Side-chain substitutions in a minibinder against a WD domain-containing protein

The starting design was a 68-residue minibinder modelled against a WD domain-containing, G-beta repeat-containing protein from Candidatus Kentron sp. DK, whose sequence here may represent a single domain.

Target: MANGQEIRTFQGYFDWVYSVAFAPDGRTALSGSRDKTLTLWDVASGEEIQTLRGHSNFVVSVAFSPDGQRAASGDVDGMMILWGEE

Starting design: SFKQYKMKLTFEEVQKAINEISKTTDKEDPSFIEFMTALLAFMVSVDENGKGTFTHTFKGKTFTFKFD

In silico complex, binder last:
């Protein structure tokens, strides 16, 4: 255990989420959902940082690039979207 | 913040393979989800690094993609 803060909850995580990926530095996580969106999470606080929209169906797969600056997502129709920092 | 962008590399062969599989597979099949997740990780890594090799077996068929 590194410190006294723990990841608490990702609201809606267990009921709607198909996949989770942690960024390489462990500070953020990305989840894919039945609501056709991805959510970027702050791991330490468990709070949502951003919602990523673009898929037309359930987002079932997510992944981060090795440097954490990019991510990819896939939905049940095989659509794949690449995401990156501005 | 994260925004959509076009990949620097073209993954047409990969996209075709996933599209074909998704049409004949249960949408929530765990092994399809695992395959897609591994493939997405490969794609973002290759797009960043410019090269890589992916091999994954799904339902008895082996898929190999290489960029160099």
């Amino acid at each position: 255990m590194a410190n006294g803060q723990e990841i608490r909850t990702f609201q809606g995580y267990f009921d709607w989420v198909y996949s989770v990926a942690f960024a390489p530095d462990g500070r953020t996580a990305l989840s894919g959902s039945r609501d056709k969106t991805l959510t970027l999470w702050d791991v330490a606080s468990g709070e949502e940082i951003q919602t990523l929209r673009g898929h037309s169906n359930f987002v079932v797969s997510v992944a981060f690039s090795p440097d954490g600056q990019r991510a990819a997502s896939g939905d049940v129709d095989g659509m794949m979207i690449l995401w990156g920092e501005e | 913040s994260f925004k959509q962008y076009k990949m620097k590399l073209t993954f047409e062969e990969v996209q075709k393979a996933i599209n074909e599989i998704s049409k004949t597979t249960d949408k929530e099949d765990p092994s399809f989800i695992e395959f897609m997740t591994a493939l997405l990780a490969f794609m973002v890594s290759v797009d960043e690094n410019g090269k890589g090799t992916f091999t994954h077996t799904f339902k008895g068929k082996t898929f190999t993609f290489k960029f160099d």

The binder's first strand ran alongside the target's last, with F2 among hydrophobic side chains. Its second helix lay across the target strands spanning V60 to L82, and its first helix reached target G78 and M80. All structures and effects on binding were computed, and none was measured. Each design was built on and compared with the incumbent, the best design up to that point.

1. M36F altered a residue in the binder's second helix that touched target S61 and G74. The variant was predicted to behave as an improved binder and became the incumbent. F36 kept those contacts and added target V60, G78 and M80. Glycines leave the backbone exposed, and a flat ring probably covered this shallow surface more fully than methionine.

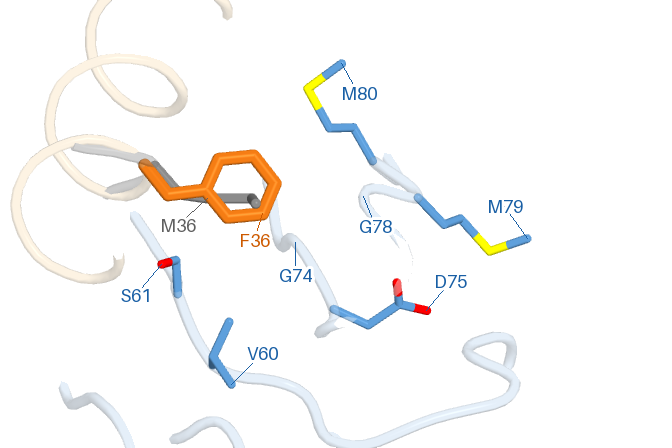
M36F, with the old side chain in gray, the new one in orange and target residues including V60, S61, G74, G78 and M80 in blue. Only one of the repeated predictions is pictured each time, with dashes for its possible hydrogen bonds; some don't hold up in repeat predictions, and the text doesn't count them.

2. I33V shortened a second-helix residue that rested against target V60 and hydrogen-bonded through its backbone to target S61. With this substitution the binder was expected to bind about equally well, and the incumbent was retained. V33 preserved both interactions, suggesting that isoleucine's extra carbon contributed little.

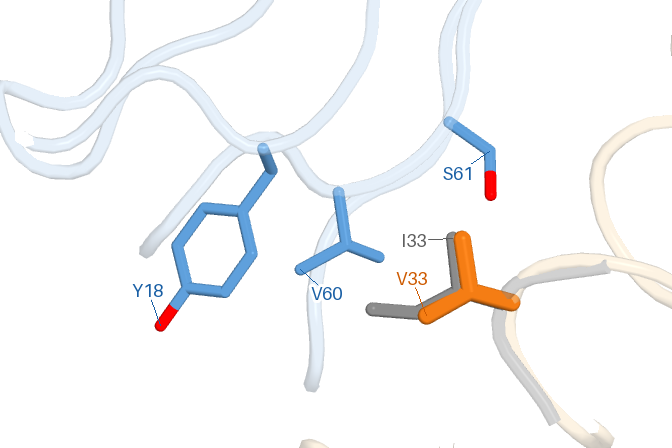
I33V beside target Y18, V60 and S61.

3. F2L/Y5F/D47R/E48N changed both ends of the interface. Binder F2 sat among target L40, L52, F64 and W83, and Y5 lay against target R70, L82 and W83. Binder D47 formed a salt bridge with target R70, while E48 lay near the like-charged target D67. The predicted effect was strongly unfavorable, and the design was dropped. No reliable pose emerged. D47R may have replaced attraction to R70 with repulsion, but its share could not be separated.

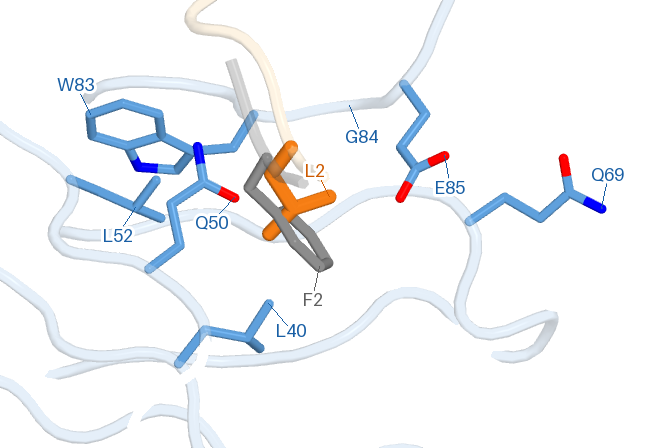
F2L with target residues including L40, L52 and W83.

4. K3R/F36I/A41E/E48L replaced binder K3, which paired with the backbone of target G84 and touched E86, along with three second-helix residues. F36 covered the target's glycine-rich patch, A41 grazed target A63, and E48 adjoined target D67. This variant was predicted to bind worse and was discarded. Its placement was uncertain, so loss of the F36 ring and a new charge beside A63 remained only possible causes.

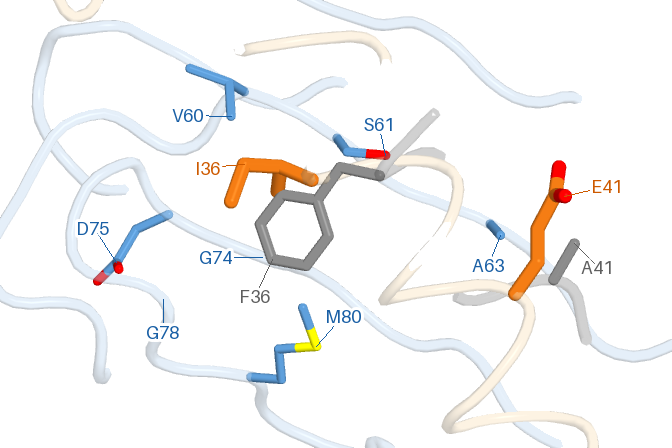
F36I and A41E near target V60, S61, A63, G74 and M80.

5. L40I moved the branch point of a second-helix side chain that contacted target S61, A72, S73 and M80. In the modelled complex, the variant bound about as favorably as the incumbent, which stayed. I40 added target V62 and A63, while binder S1 lost a hydrogen bond to target E85. The site apparently accommodated either isomer.

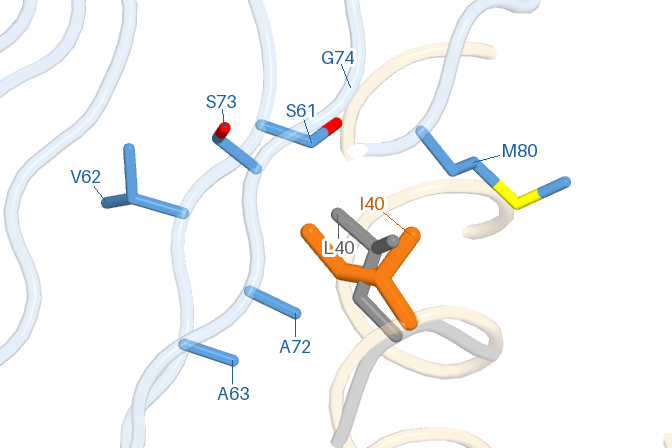
L40I among target S61, V62, A63, A72, S73 and M80.

6. V44L lengthened a second-helix residue lying against target S65, A71 and A72. In predicted binding, the advantage went to the variant, which became the incumbent. L44 also reached target A63, F64, R70 and L82 and made a backbone hydrogen bond to R70. Binder E48 gained a salt bridge to that arginine, although binder S1 and S45 lost interactions. Leucine probably filled space that valine had left open.

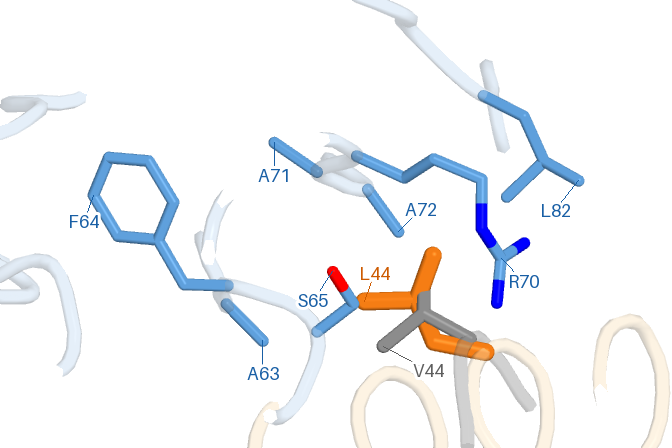
V44L among target A63, F64, S65, R70, A71, A72 and L82.

7. K3Y/L44Q replaced the first-strand lysine beside target G84 and E86 and the leucine seated at target A63, A71 and A72. The variant was computed to be a severely compromised binder and was rejected. It could not be positioned with confidence. Burying a polar amide in a largely nonpolar site may have been costly, although K3Y could also have contributed.

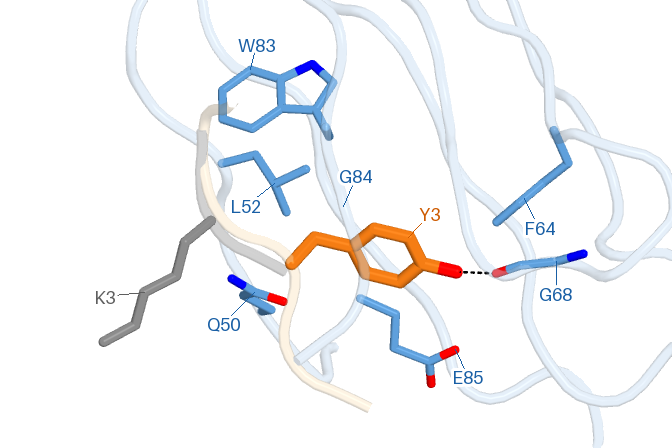
K3Y with target residues including W83, G84 and E85.

8. Q4Y altered a first-strand residue that touched target I81 and W83 and hydrogen-bonded to the backbone of target R53. The substitution was expected to weaken binding and was not kept. Y4 still met I81 and W83 but lacked the hydrogen bond. Binder F2 also lost touch with target L40 and R70, and binder F36 with target G78, suggesting that the ring slightly displaced the binder.

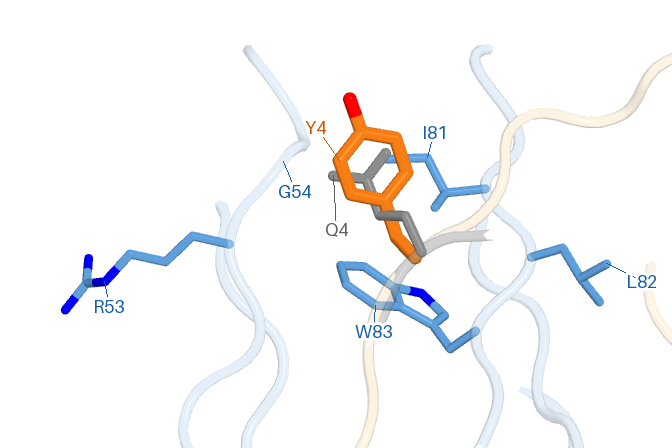
Q4Y beside target R53, I81 and W83.

9. L44F enlarged the binder side chain enclosed by target A63 to S65, R70 to A72, and L82. The computed effect was strongly unfavorable, and leucine was retained. No dependable pose was found. A site that preferred leucine to valine probably lacked room for a rigid aromatic ring.

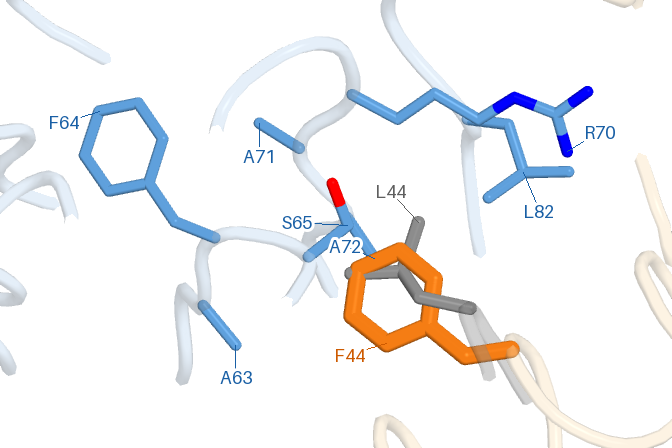
L44F with target residues including A63, R70, A71, A72 and L82.

10. Q15I/S22N/L40S/E48W spanned both binder helices. Q15 hydrogen-bonded to the backbone of target G78 and touched M80, and S22 skimmed target V76 to G78. Binder L40 covered target A72 and M80, and E48 paired with target R70. This variant was predicted to bind far worse and was set aside. Its arrangement on the target was unresolved. The substitutions removed a hydrogen-bonding amide, a central hydrophobic side chain and a favorable charge, any of which could have mattered.

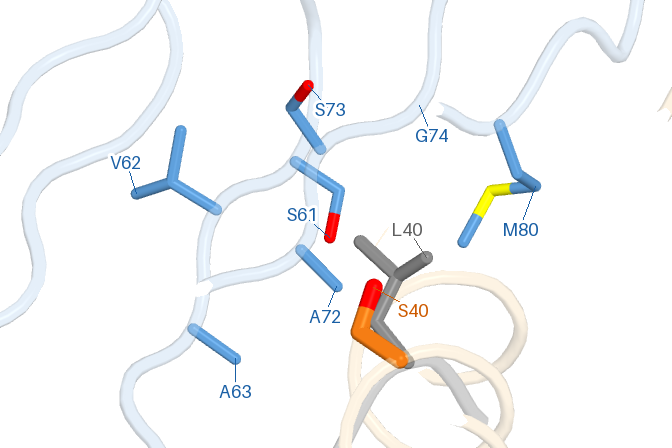
L40S with target residues including S61, V62, A72 and M80.

11. F2Y/M43P changed binder F2, nestled among target L40, L52, F64 and W83, and second-helix M43, which touched target M80. In the calculations, the variant bound far less favorably than the incumbent and was dropped. No trustworthy complex was obtained. Proline may have disrupted the helix, or the tyrosine hydroxyl may have suited the hydrophobic pocket poorly.

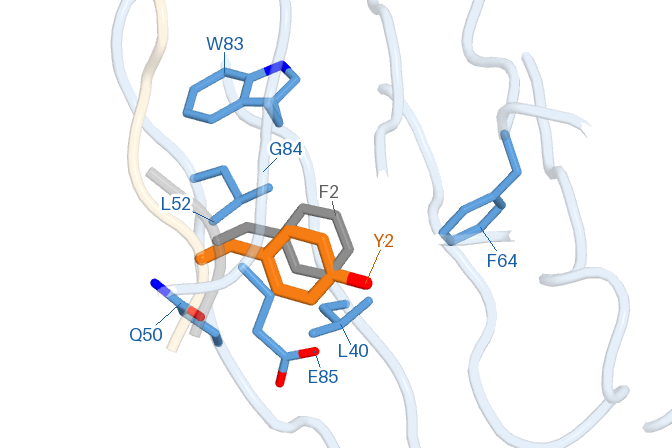
F2Y with target residues including L40, L52, F64 and W83.

12. F2M/Y5T/M7R/F36M replaced binder F2 in its pocket, Y5 against target L82 to G84, M7 against target L82, and F36 over the glycine-rich patch. Predicted binding favored the incumbent by a wide margin, and it stayed. M2 lost target L40, L52 and F64, while M36 touched only target G74. Backbone pairing also shifted, with binder T5 bonding to target G84 and binder R7 to target L82. Reduced hydrophobic coverage and the altered strand register were plausible joint causes.

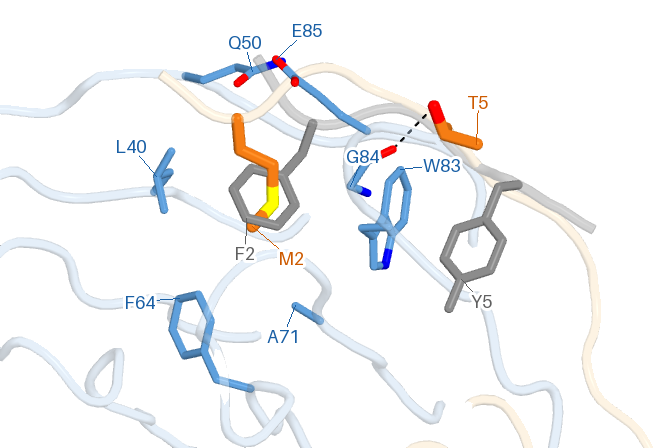
F2M and Y5T with target residues including L40, F64, W83 and G84.

13. K3H changed only the binder lysine that paired with the backbone of target G84 and touched E86. The variant was modelled as a binder roughly equivalent to the incumbent and was not adopted. H3 kept the pairing and hydrogen-bonded to E86, while binder L44 and E48 lost their polar interactions with target R70. The role of position 3 may have rested mainly on its backbone.

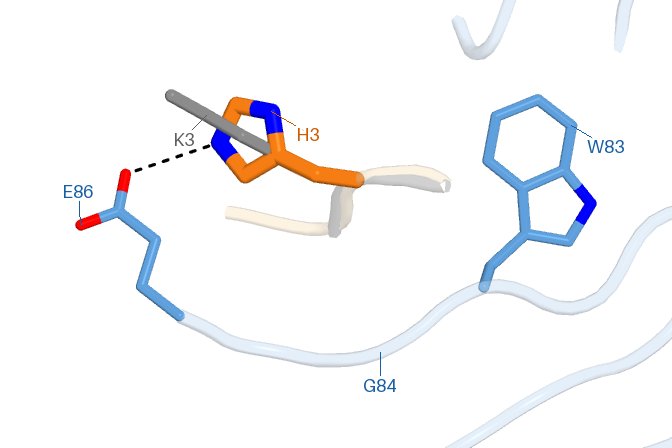
K3H beside target W83, G84 and E86.

14. F2L alone replaced the binder ring held among target L40, L52, F64 and W83. The resulting design was expected to bind about equally well, so phenylalanine remained. L2 no longer reached target F64 or Q69 to A71, but retained target L40, L52 and W83 and the backbone hydrogen bond to target Q50. These contacts apparently sufficed, making F2L an unlikely sole cause of the result for design 3.

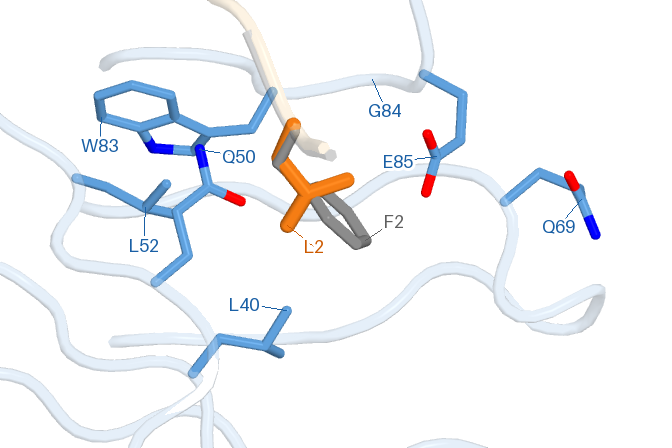
F2L with target residues including L40, Q50, L52 and W83.

15. N19K/A41H changed a residue in each binder helix. N19 had only brushed target D77 and G78, and A41 target A63. The predicted effect was favorable, and the design became the incumbent. H41 settled against A63, whereas K19 made no persistent target contact. Binder K8 gained contacts with target G54 and I81, and binder L9 paired with the backbone of target M80, while binder Q15 and E28 lost hydrogen bonds. The gain may have reflected this rearrangement and could not be assigned to either substitution.

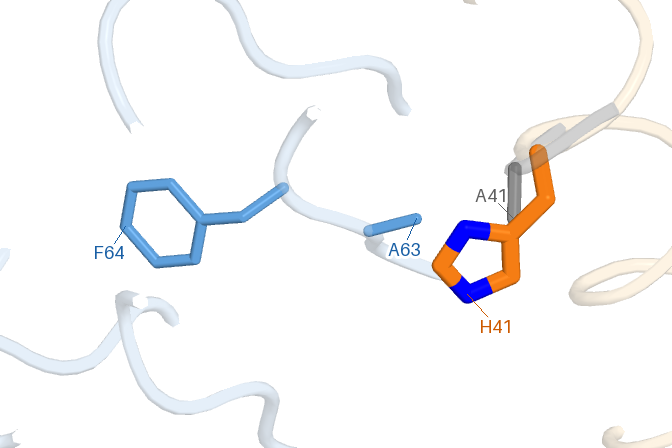
A41H beside target A63 and F64.

16. K8P/S22A/T24N/H56E replaced binder loop residue K8, which hydrogen-bonded to the backbone of target G54 and touched M79 and I81. First-helix S22 had grazed target V76, while binder T24 and H56 had no lasting target contacts. This variant was predicted to bind far better and became the incumbent. P8 only skimmed target L82, A22 met target D77, and N24 and E56 stayed off the interface. Binder L9 lost its contacts, but binder M7 reached target M80, F11 reached target L82, and Q15 regained its hydrogen bond to target G78. Proline may have stiffened the loop and helped seat the first helix, although no substitution was isolated and the contacts did not explain the size of the gain.

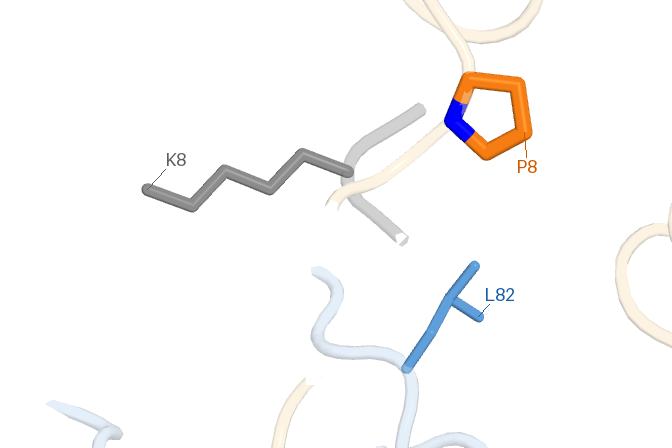
K8P near target L82, with the previous binder superimposed on the new pose.

Design 16 was the best overall, carrying K8P/N19K/S22A/T24N/M36F/A41H/V44L/H56E. It had a confidently modelled interface and was predicted to bind far better than the starting design.

Final design: SFKQYKMPLTFEEVQKAIKEIAKNTDKEDPSFIEFFTALLHFMLSVDENGKGTFTETFKGKTFTFKFD

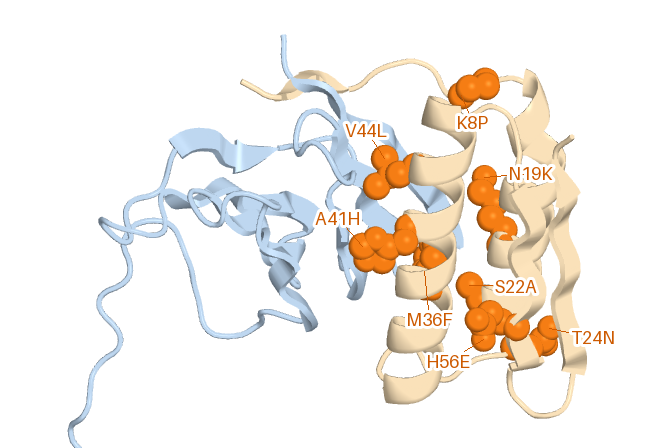
The final complex, with the target in pale blue, the binder in pale orange and side chains that differ from the start as orange spheres.

Overall, the predictions favored a binder that paired its first strand with target L82 to G84 and covered the adjacent sheet with well-fitted hydrophobic side chains. The clearest preferences were for phenylalanine at binder position 36, over the target's glycines, and leucine at 44, where valine did less well and phenylalanine far worse. Phenylalanine or leucine served at binder position 2, isoleucine or valine at 33, leucine or isoleucine at 40, and lysine or histidine at 3. Glutamine was preferred to tyrosine at 4.

The best model also retained binder Y5 against target W83, Q15 bonded to the target backbone, and acidic D47 and E48 beside target R70, although none was tested alone. P8, K19, A22, N24, H41 and E56 were supported only in their combinations. On similarly indirect evidence, the predictions argued against polar residues at binder positions 40 and 44, a positive charge at 47, and proline within the second helix.